The target is the thiamine biosynthesis protein ThiS from Neorickettsia.

Target sequence: MSDKEKIIINVNGDNIAVEPGTTLSDLVHLLKLDTSQMAVELNQIIIPRSLYGEHVLKAGDSVEIVEFVGGG

Starting minibinder sequence: MSIEEQRIEAYYRALHVEVTLHRLKRSFPNDREIRDRINYLEGAFDLTEPPSEEELEDLRAWYAEAKALVDELEARLRQ

Computed backbone of the complex, before any changes:
């Protein structure tokens, strides 16, 4: 048991436990979201899609995810 | 500021206000009028891609409406 604690983040108002070291890219894939049809804001800053893998989540982070409802 | 920079700046401001409106729905869970106003704006402009040069003026007009609603709702929450 090398890693005994998950971290708690807030996603769209809900508390979610994730493993330490989880990136924004990992979170989006865990939630099965289509990155081409969404916007993500981490701590009130829009994160470009190309940078999701560079943002490691921390306890207490606030993530807002909006899927665009469009044609397709 | 170049046209490209204007398009990208307008796009990211629009994304921010869109996310803010979406979040604000949770702060007014029982207000049908507010929910309908937010839903209308969320559907009124396609934010999947940055605006074309032709779309820039329309996006800015949309942004002005969306920002005004954000300011109104945030003021209500502050009382």
């Amino acid at each position: 048991m090398s890693d005994k604690e998950k971290i708690i983040i807030n996603v769209n108002g809900d508390n979610i436990a994730v493993e330490p070291g989880t990136t924004l890219s990992d979170l989006v894939h865990l939630l099965k979201l289509d990155t081409s049809q969404m916007a993500v804001e981490l701590n009130q800053i829009i994160i470009p899609r190309s940078l999701y893998g560079e943002h490691v989540l921390k306890a207490g982070d606030s993530v807002e995810i909006v899927e665009f409802v469009g044609g397709g | 500021m170049s046209i490209e920079e204007q398009r990208i700046e307008a796009y990211y401001r629009a994304l921010h206000v869109e996310v803010t409106l979406h979040r604000l729905k949770r702060s007014f869970p029982n207000d049908r009028e507010i929910r309908d106003r937010i839903n209308y704006l969320e559907g009124a402009f396609d934010l999947t891609e940055p605006p074309s040069e032709e779309e820039l003026e329309d996006l800015r007009a949309w942004y002005a409406e969306a920002k005004a609603l954000v300011d109104e709702l945030e003021a209500r929450l502050r009382q």

All structures here are computed, so every effect on binding is a prediction rather than a measurement.

## Design 1

R23F, R26Y and L47I together score far below the starting design, which remains the baseline. There, on the binder's first helix, Arg23 rests against target Glu64, while Arg26 forms a salt bridge with Glu64 and a hydrogen bond to the backbone of target Asn12. Binder Leu47, in a loop, touches target Phe68. The variant has no reliable placement, plausibly because the aromatic rings remove positive charge beside Glu64.

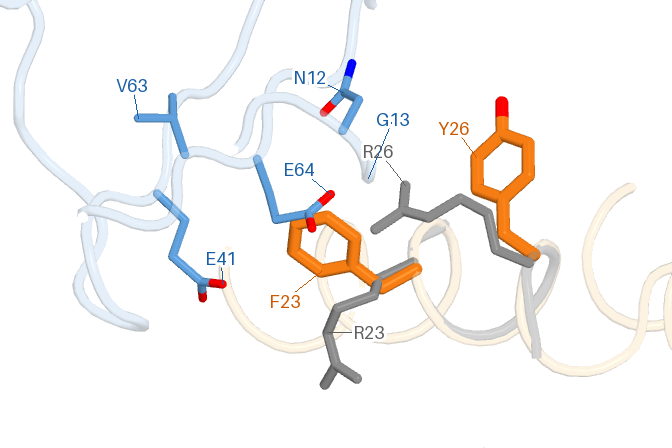
R23F and R26Y overlaid on the baseline pose near target Asn12, Gly13 and Glu64, with old side chains gray, new ones orange and target residues blue. In every panel, a dashed line is a polar contact in that particular model; some don't hold up in repeat predictions, and the text doesn't count them.

## Design 2

The combination of L15Q, V19I and L47I is predicted to be very harmful. In the baseline, binder Leu15 lies against target Ile46 and Phe68, and binder Val19 sits on the target's strands at Glu41, Glu64 and Val66. No dependable complex emerges for the variant. Polar glutamine may suit the hydrophobic patch poorly, though either isoleucine could also contribute.

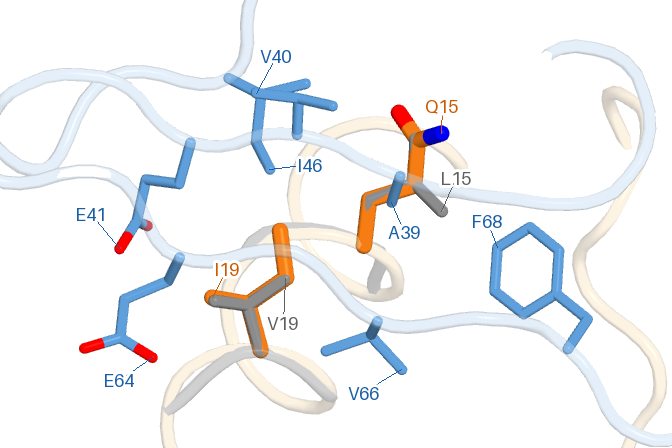
V19I and L15Q overlaid on the baseline pose, with target Glu41, Ile46, Val66 and Phe68.

## Design 3

With L15F, V19M and R23K, the design scores far below the baseline. These first-helix substitutions keep hydrophobic groups for target Ile46 and Val66 and a positive charge for target Glu64, yet the binder's placement becomes uncertain. This suggests that side-chain shape matters here as well as chemical class.

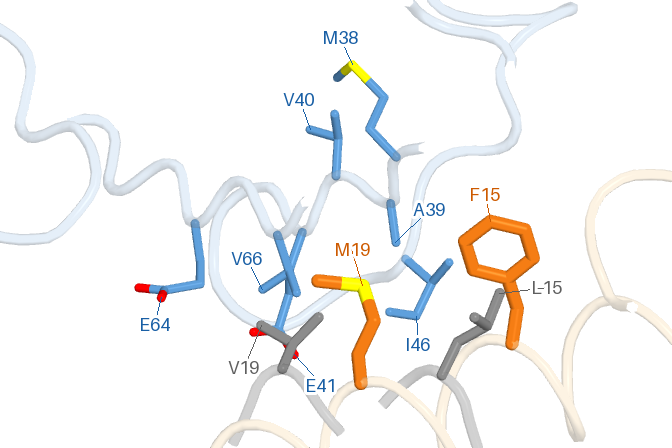
V19M and L15F beside target Glu41, Ile46, Glu64 and Val66.

## Design 4

L15I, H16Y and L47R are predicted to be strongly harmful as a set. Binder His16 normally hydrogen-bonds to target Glu41, and the longer tyrosine may not reproduce that geometry. The other substitutions alter both leucines that meet target Phe68, one by moving a branch and one by adding charge. The new contacts are too uncertain to separate these effects.

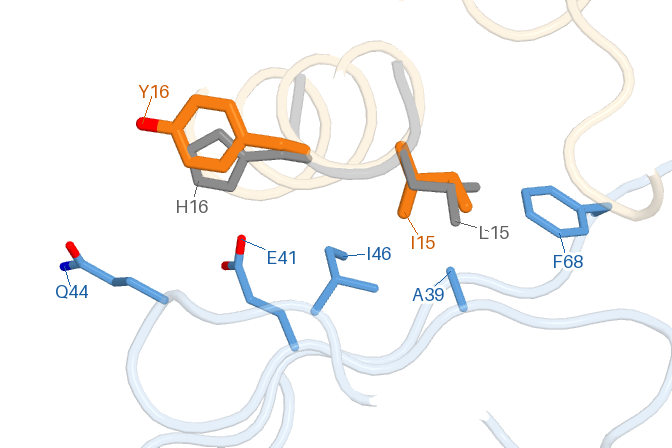
H16Y and L15I superimposed on the baseline pose near target Glu41, Ile46 and Phe68.

## Design 5

The design carrying H16S, R26E and L47Y scores far below the baseline and has no convincing bound arrangement. Serine may be too short to reach target Glu41 as histidine does. Glutamate at binder position 26 would replace the salt bridge to target Glu64 with like-charge repulsion, and tyrosine adds bulk to the loop beside target Phe68.

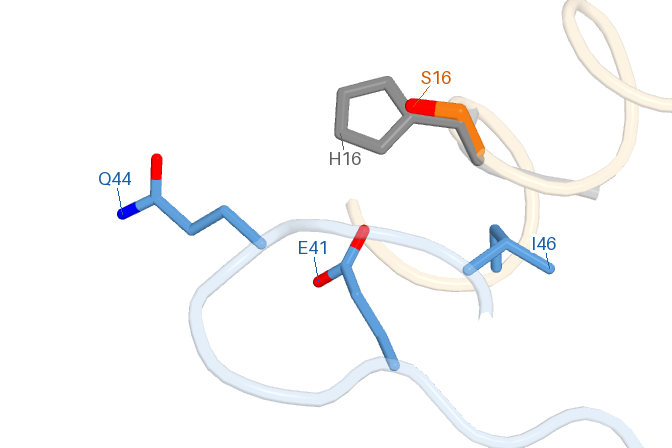
H16S overlaid on the baseline pose, with target Glu41, Gln44 and Ile46.

## Design 6

Introducing E18R, R26Q and L47F is predicted to be very harmful. Binder Glu18 only grazes target Val66 and Phe68, so it has little contact to lose. Binder Arg26 has more: glutamine can donate hydrogen bonds but cannot form its salt bridge with target Glu64. That loss is one possible cause, alongside the larger loop residue, but the variant's contacts are unresolved.

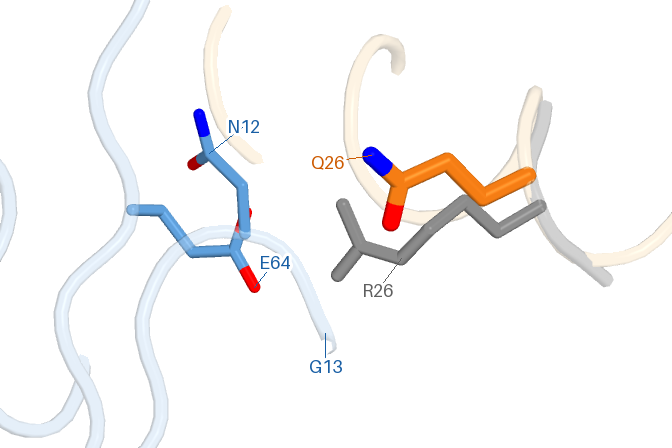
R26Q superimposed on the baseline pose near target Asn12, Gly13 and Glu64.

## Design 7

V19F, H22F and R26Y score far below the baseline. Binder Val19 and His22 both lean on target Val66, and Arg26 reaches the target loop at Asn12 and Gly13. Large rings on successive helical turns may crowd this surface while also removing the arginine's charge. The prediction gives no trustworthy placement.

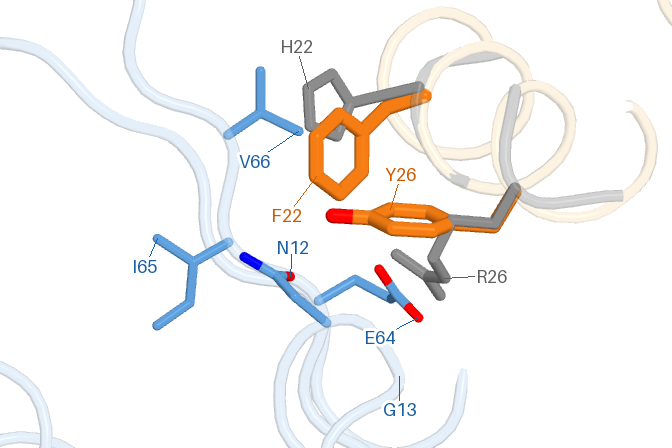
R26Y and H22F overlaid on the baseline pose, with target Asn12, Gly13, Glu64 and Val66.

## Design 8

E18Y, V19L and E54G score above the baseline. Binder Tyr18 lies against target Val66 and Phe68, which glutamate only brushes. Binder Leu19 keeps valine's contacts with target Glu41, Glu64 and Val66 and also reaches Ile65. Elsewhere on the binder, His22 gains a hydrogen bond to target Glu64, and Thr48 meets target Phe68. Position 54, in the third helix, has no lasting target contact before or after.

Fuller coverage of the hydrophobic patch is a likely explanation, although no substitution is isolated. All three carry forward into the new baseline.

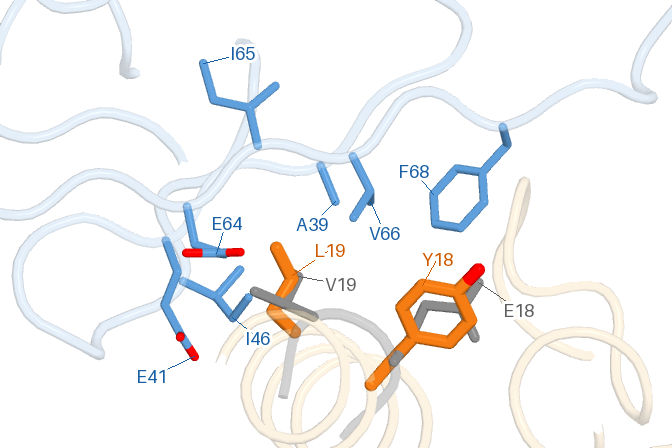
V19L and E18Y beside target Glu41, Glu64, Ile65, Val66 and Phe68.

## Design 9

Together, L19V, T48S and A64E are predicted to be harmless but no improvement, so the baseline stays. Binder Val19 gives up target Ile65, and Ser48 still touches target Phe68 but lacks threonine's backbone hydrogen bond with target Arg49. Binder His22 loses its bond to target Glu64, while Tyr18 gains one to the backbone of target Val69. Binder position 64 stays off the interface. Gains and losses may offset each other, and leucine at 19 appears dispensable in this setting.

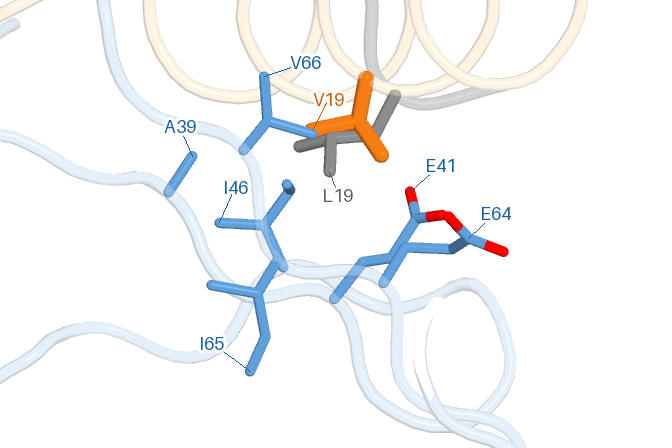
L19V with target Glu41, Glu64, Ile65 and Val66.

## Design 10

With Y12W, H16Y and L19K, the design scores far below the baseline and cannot be placed reliably. Binder Tyr12 normally touches target Ile46, and His16 bonds to target Glu41. Lysine at 19 might seem suited to the nearby target glutamates, but leucine also covers target Ile65 and Val66, where burying a charge could be costly. The larger rings may interfere too.

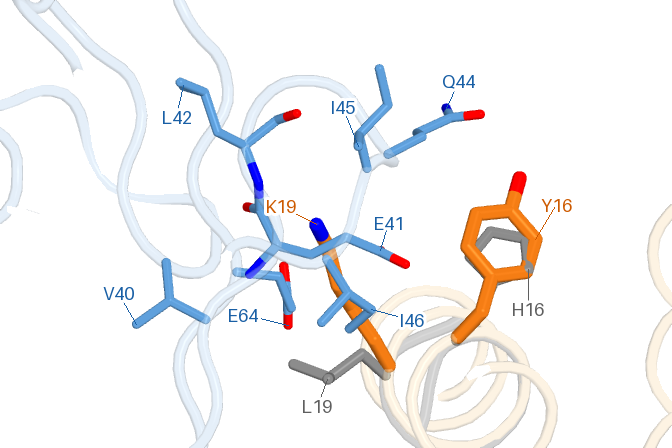
L19K and H16Y superimposed on the baseline pose near target Glu41, Ile46 and Glu64.

## Design 11

E9D, E42M and A66G are predicted to be helpful, and all three enter the baseline. They lie in the binder's first, second and third helices, respectively, and none holds a steady target contact before or after. Shortening one acidic side chain, replacing another with methionine and removing a methyl group might adjust the binder's own fold, but the contacts do not explain the gain.

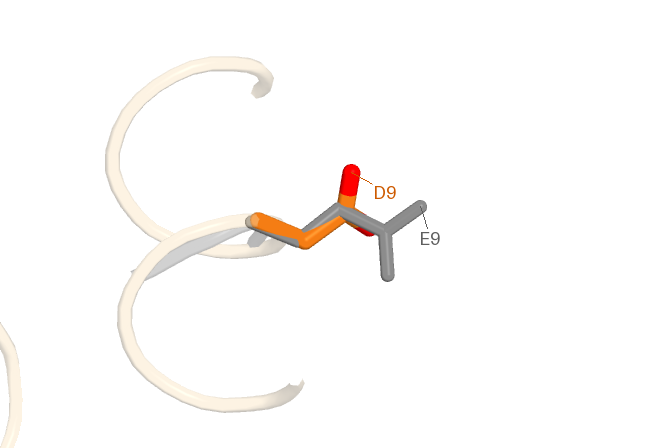
E9D, with no target residue near enough to be drawn.

## Design 12

The set Y11W, R13Q and S27G scores about level with the baseline and is not kept. Binder Tyr11 only skims target Arg49, and tryptophan makes no persistent contact. Positions 13 and 27 do not engage the target in either form. Although all three belong to the interface helix, their peripheral positions probably explain the tolerance.

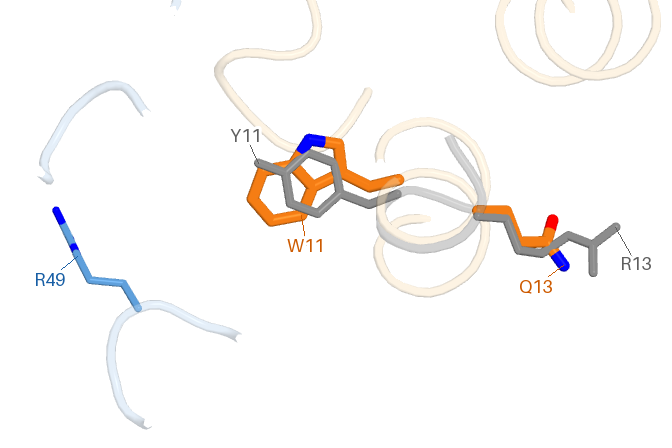
Y11W and R13Q, shown with target Arg49.

## Design 13

Combining H16Y, H22N and R26Y is predicted to be very harmful. These replace the binder side chains that bond to target Glu41, Glu64 and the Asn12 backbone, and the modeled complex becomes unreliable. Tyrosine and asparagine can form hydrogen bonds too, so the result suggests that reach, direction and charge matter beyond polarity alone.

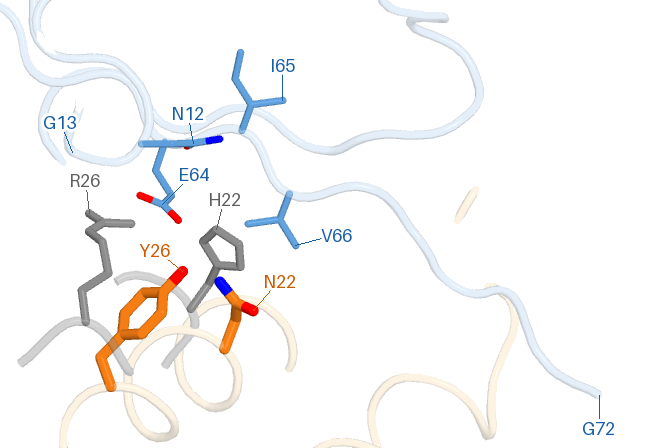
H22N and R26Y near target Asn12, Gly13, Glu64 and Val66.

## Design 14

Y11W, R13Q and N39D are predicted to be harmless, with no clear benefit, and the baseline is unchanged. This time binder Trp11 brushes target Arg49 much as tyrosine does. Binder position 13 and second-helix position 39 remain without stable target contacts. The result again suggests that a larger ring at 11 finds little to grip.

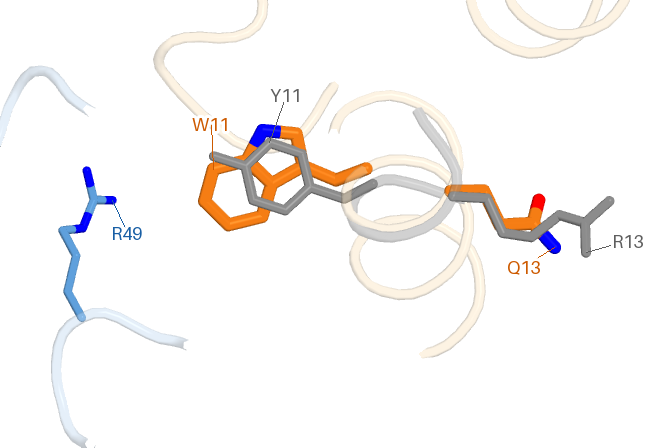
Y11W and R13Q in a view that includes target Arg49.

## Design 15

The design with Y11L, L15I and R26M scores far below the baseline. Binder Tyr11 has only a marginal contact to lose, whereas isoleucine may fit target Ile46 and Phe68 less well than Leu15. Methionine retains some of Arg26's length but lacks its charge and hydrogen-bond donors. With no dependable pose, the blame cannot be divided.

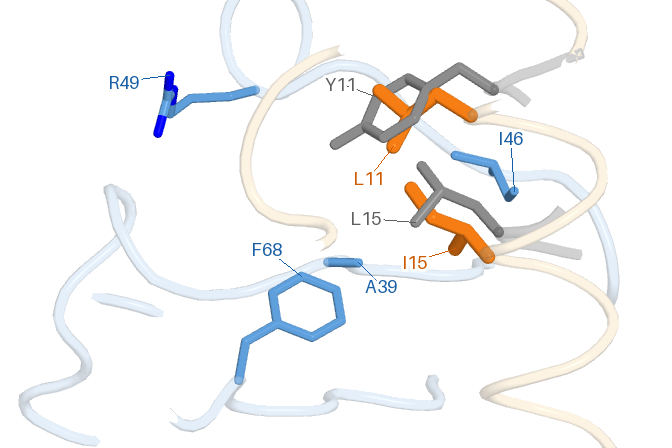
L15I and Y11L beside target Ala39, Ile46, Arg49 and Phe68.

## Design 16

Y11H, R26L and L47M are predicted to be strongly harmful, leaving the binder's position uncertain. Leucine cannot supply Arg26's polar links to target Asn12 and Glu64, a plausible cause given that every design replacing this arginine fares badly. Histidine near target Arg49 and a more flexible methionine near target Phe68 may also contribute.

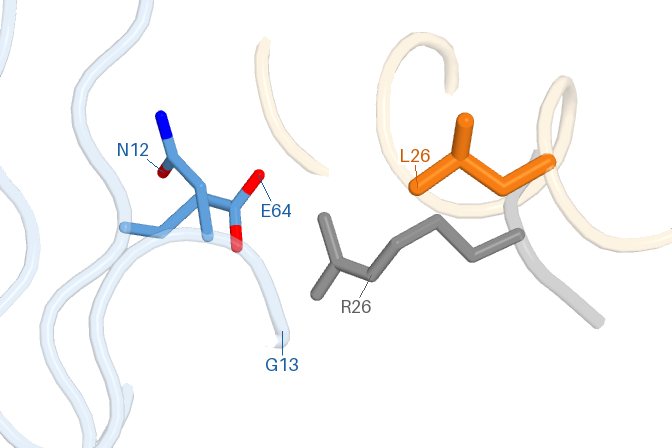
R26L with target Asn12, Gly13 and Glu64.

## Overall best design

Design 11 is the best and scores far above the start. It carries E18Y, V19L and E54G from design 8, plus E9D, E42M and A66G, and its interface is predicted with confidence.

Final sequence: MSIEEQRIDAYYRALHVYLTLHRLKRSFPNDREIRDRINYLMGAFDLTEPPSEGELEDLRAWYAEGKALVDELEARLRQ

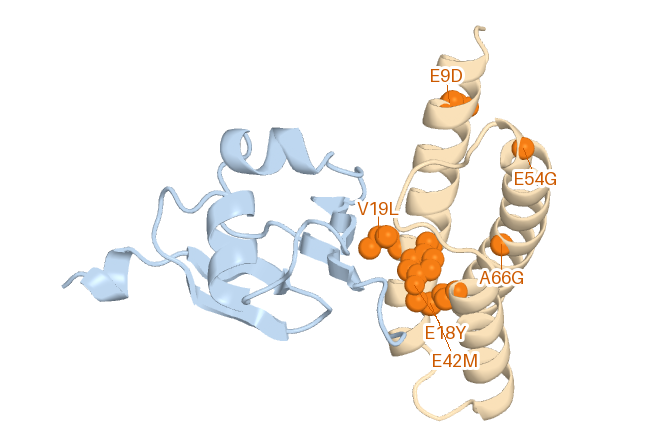
The whole final complex, with the target pale blue, the binder pale orange and side chains that differ from the start as orange spheres.

## What the target wants

The predictions favor a binder helix that covers target Ile46, Val66 and Phe68 with hydrophobic and aromatic side chains: Tyr12, Leu15, Tyr18 and Leu19, with valine also workable at 19. Binder loop residues Leu47 and Thr48 add coverage of Phe68.

Beside that patch, they favor well-placed polar partners: binder His16 for target Glu41, His22 and Arg23 for target Glu64, and Arg26 for both Glu64 and the target's Asn12 backbone. Peripheral binder positions 13, 27 and 39 tolerate the substitutions tried, and position 11 accepts tryptophan.

The predictions disfavor combinations that replace binder Arg26, His16, Leu15 or Leu47, even conservatively, or that put an aromatic ring or a charge at position 19. Because the substitutions always come in groups, each of these preferences is an inference.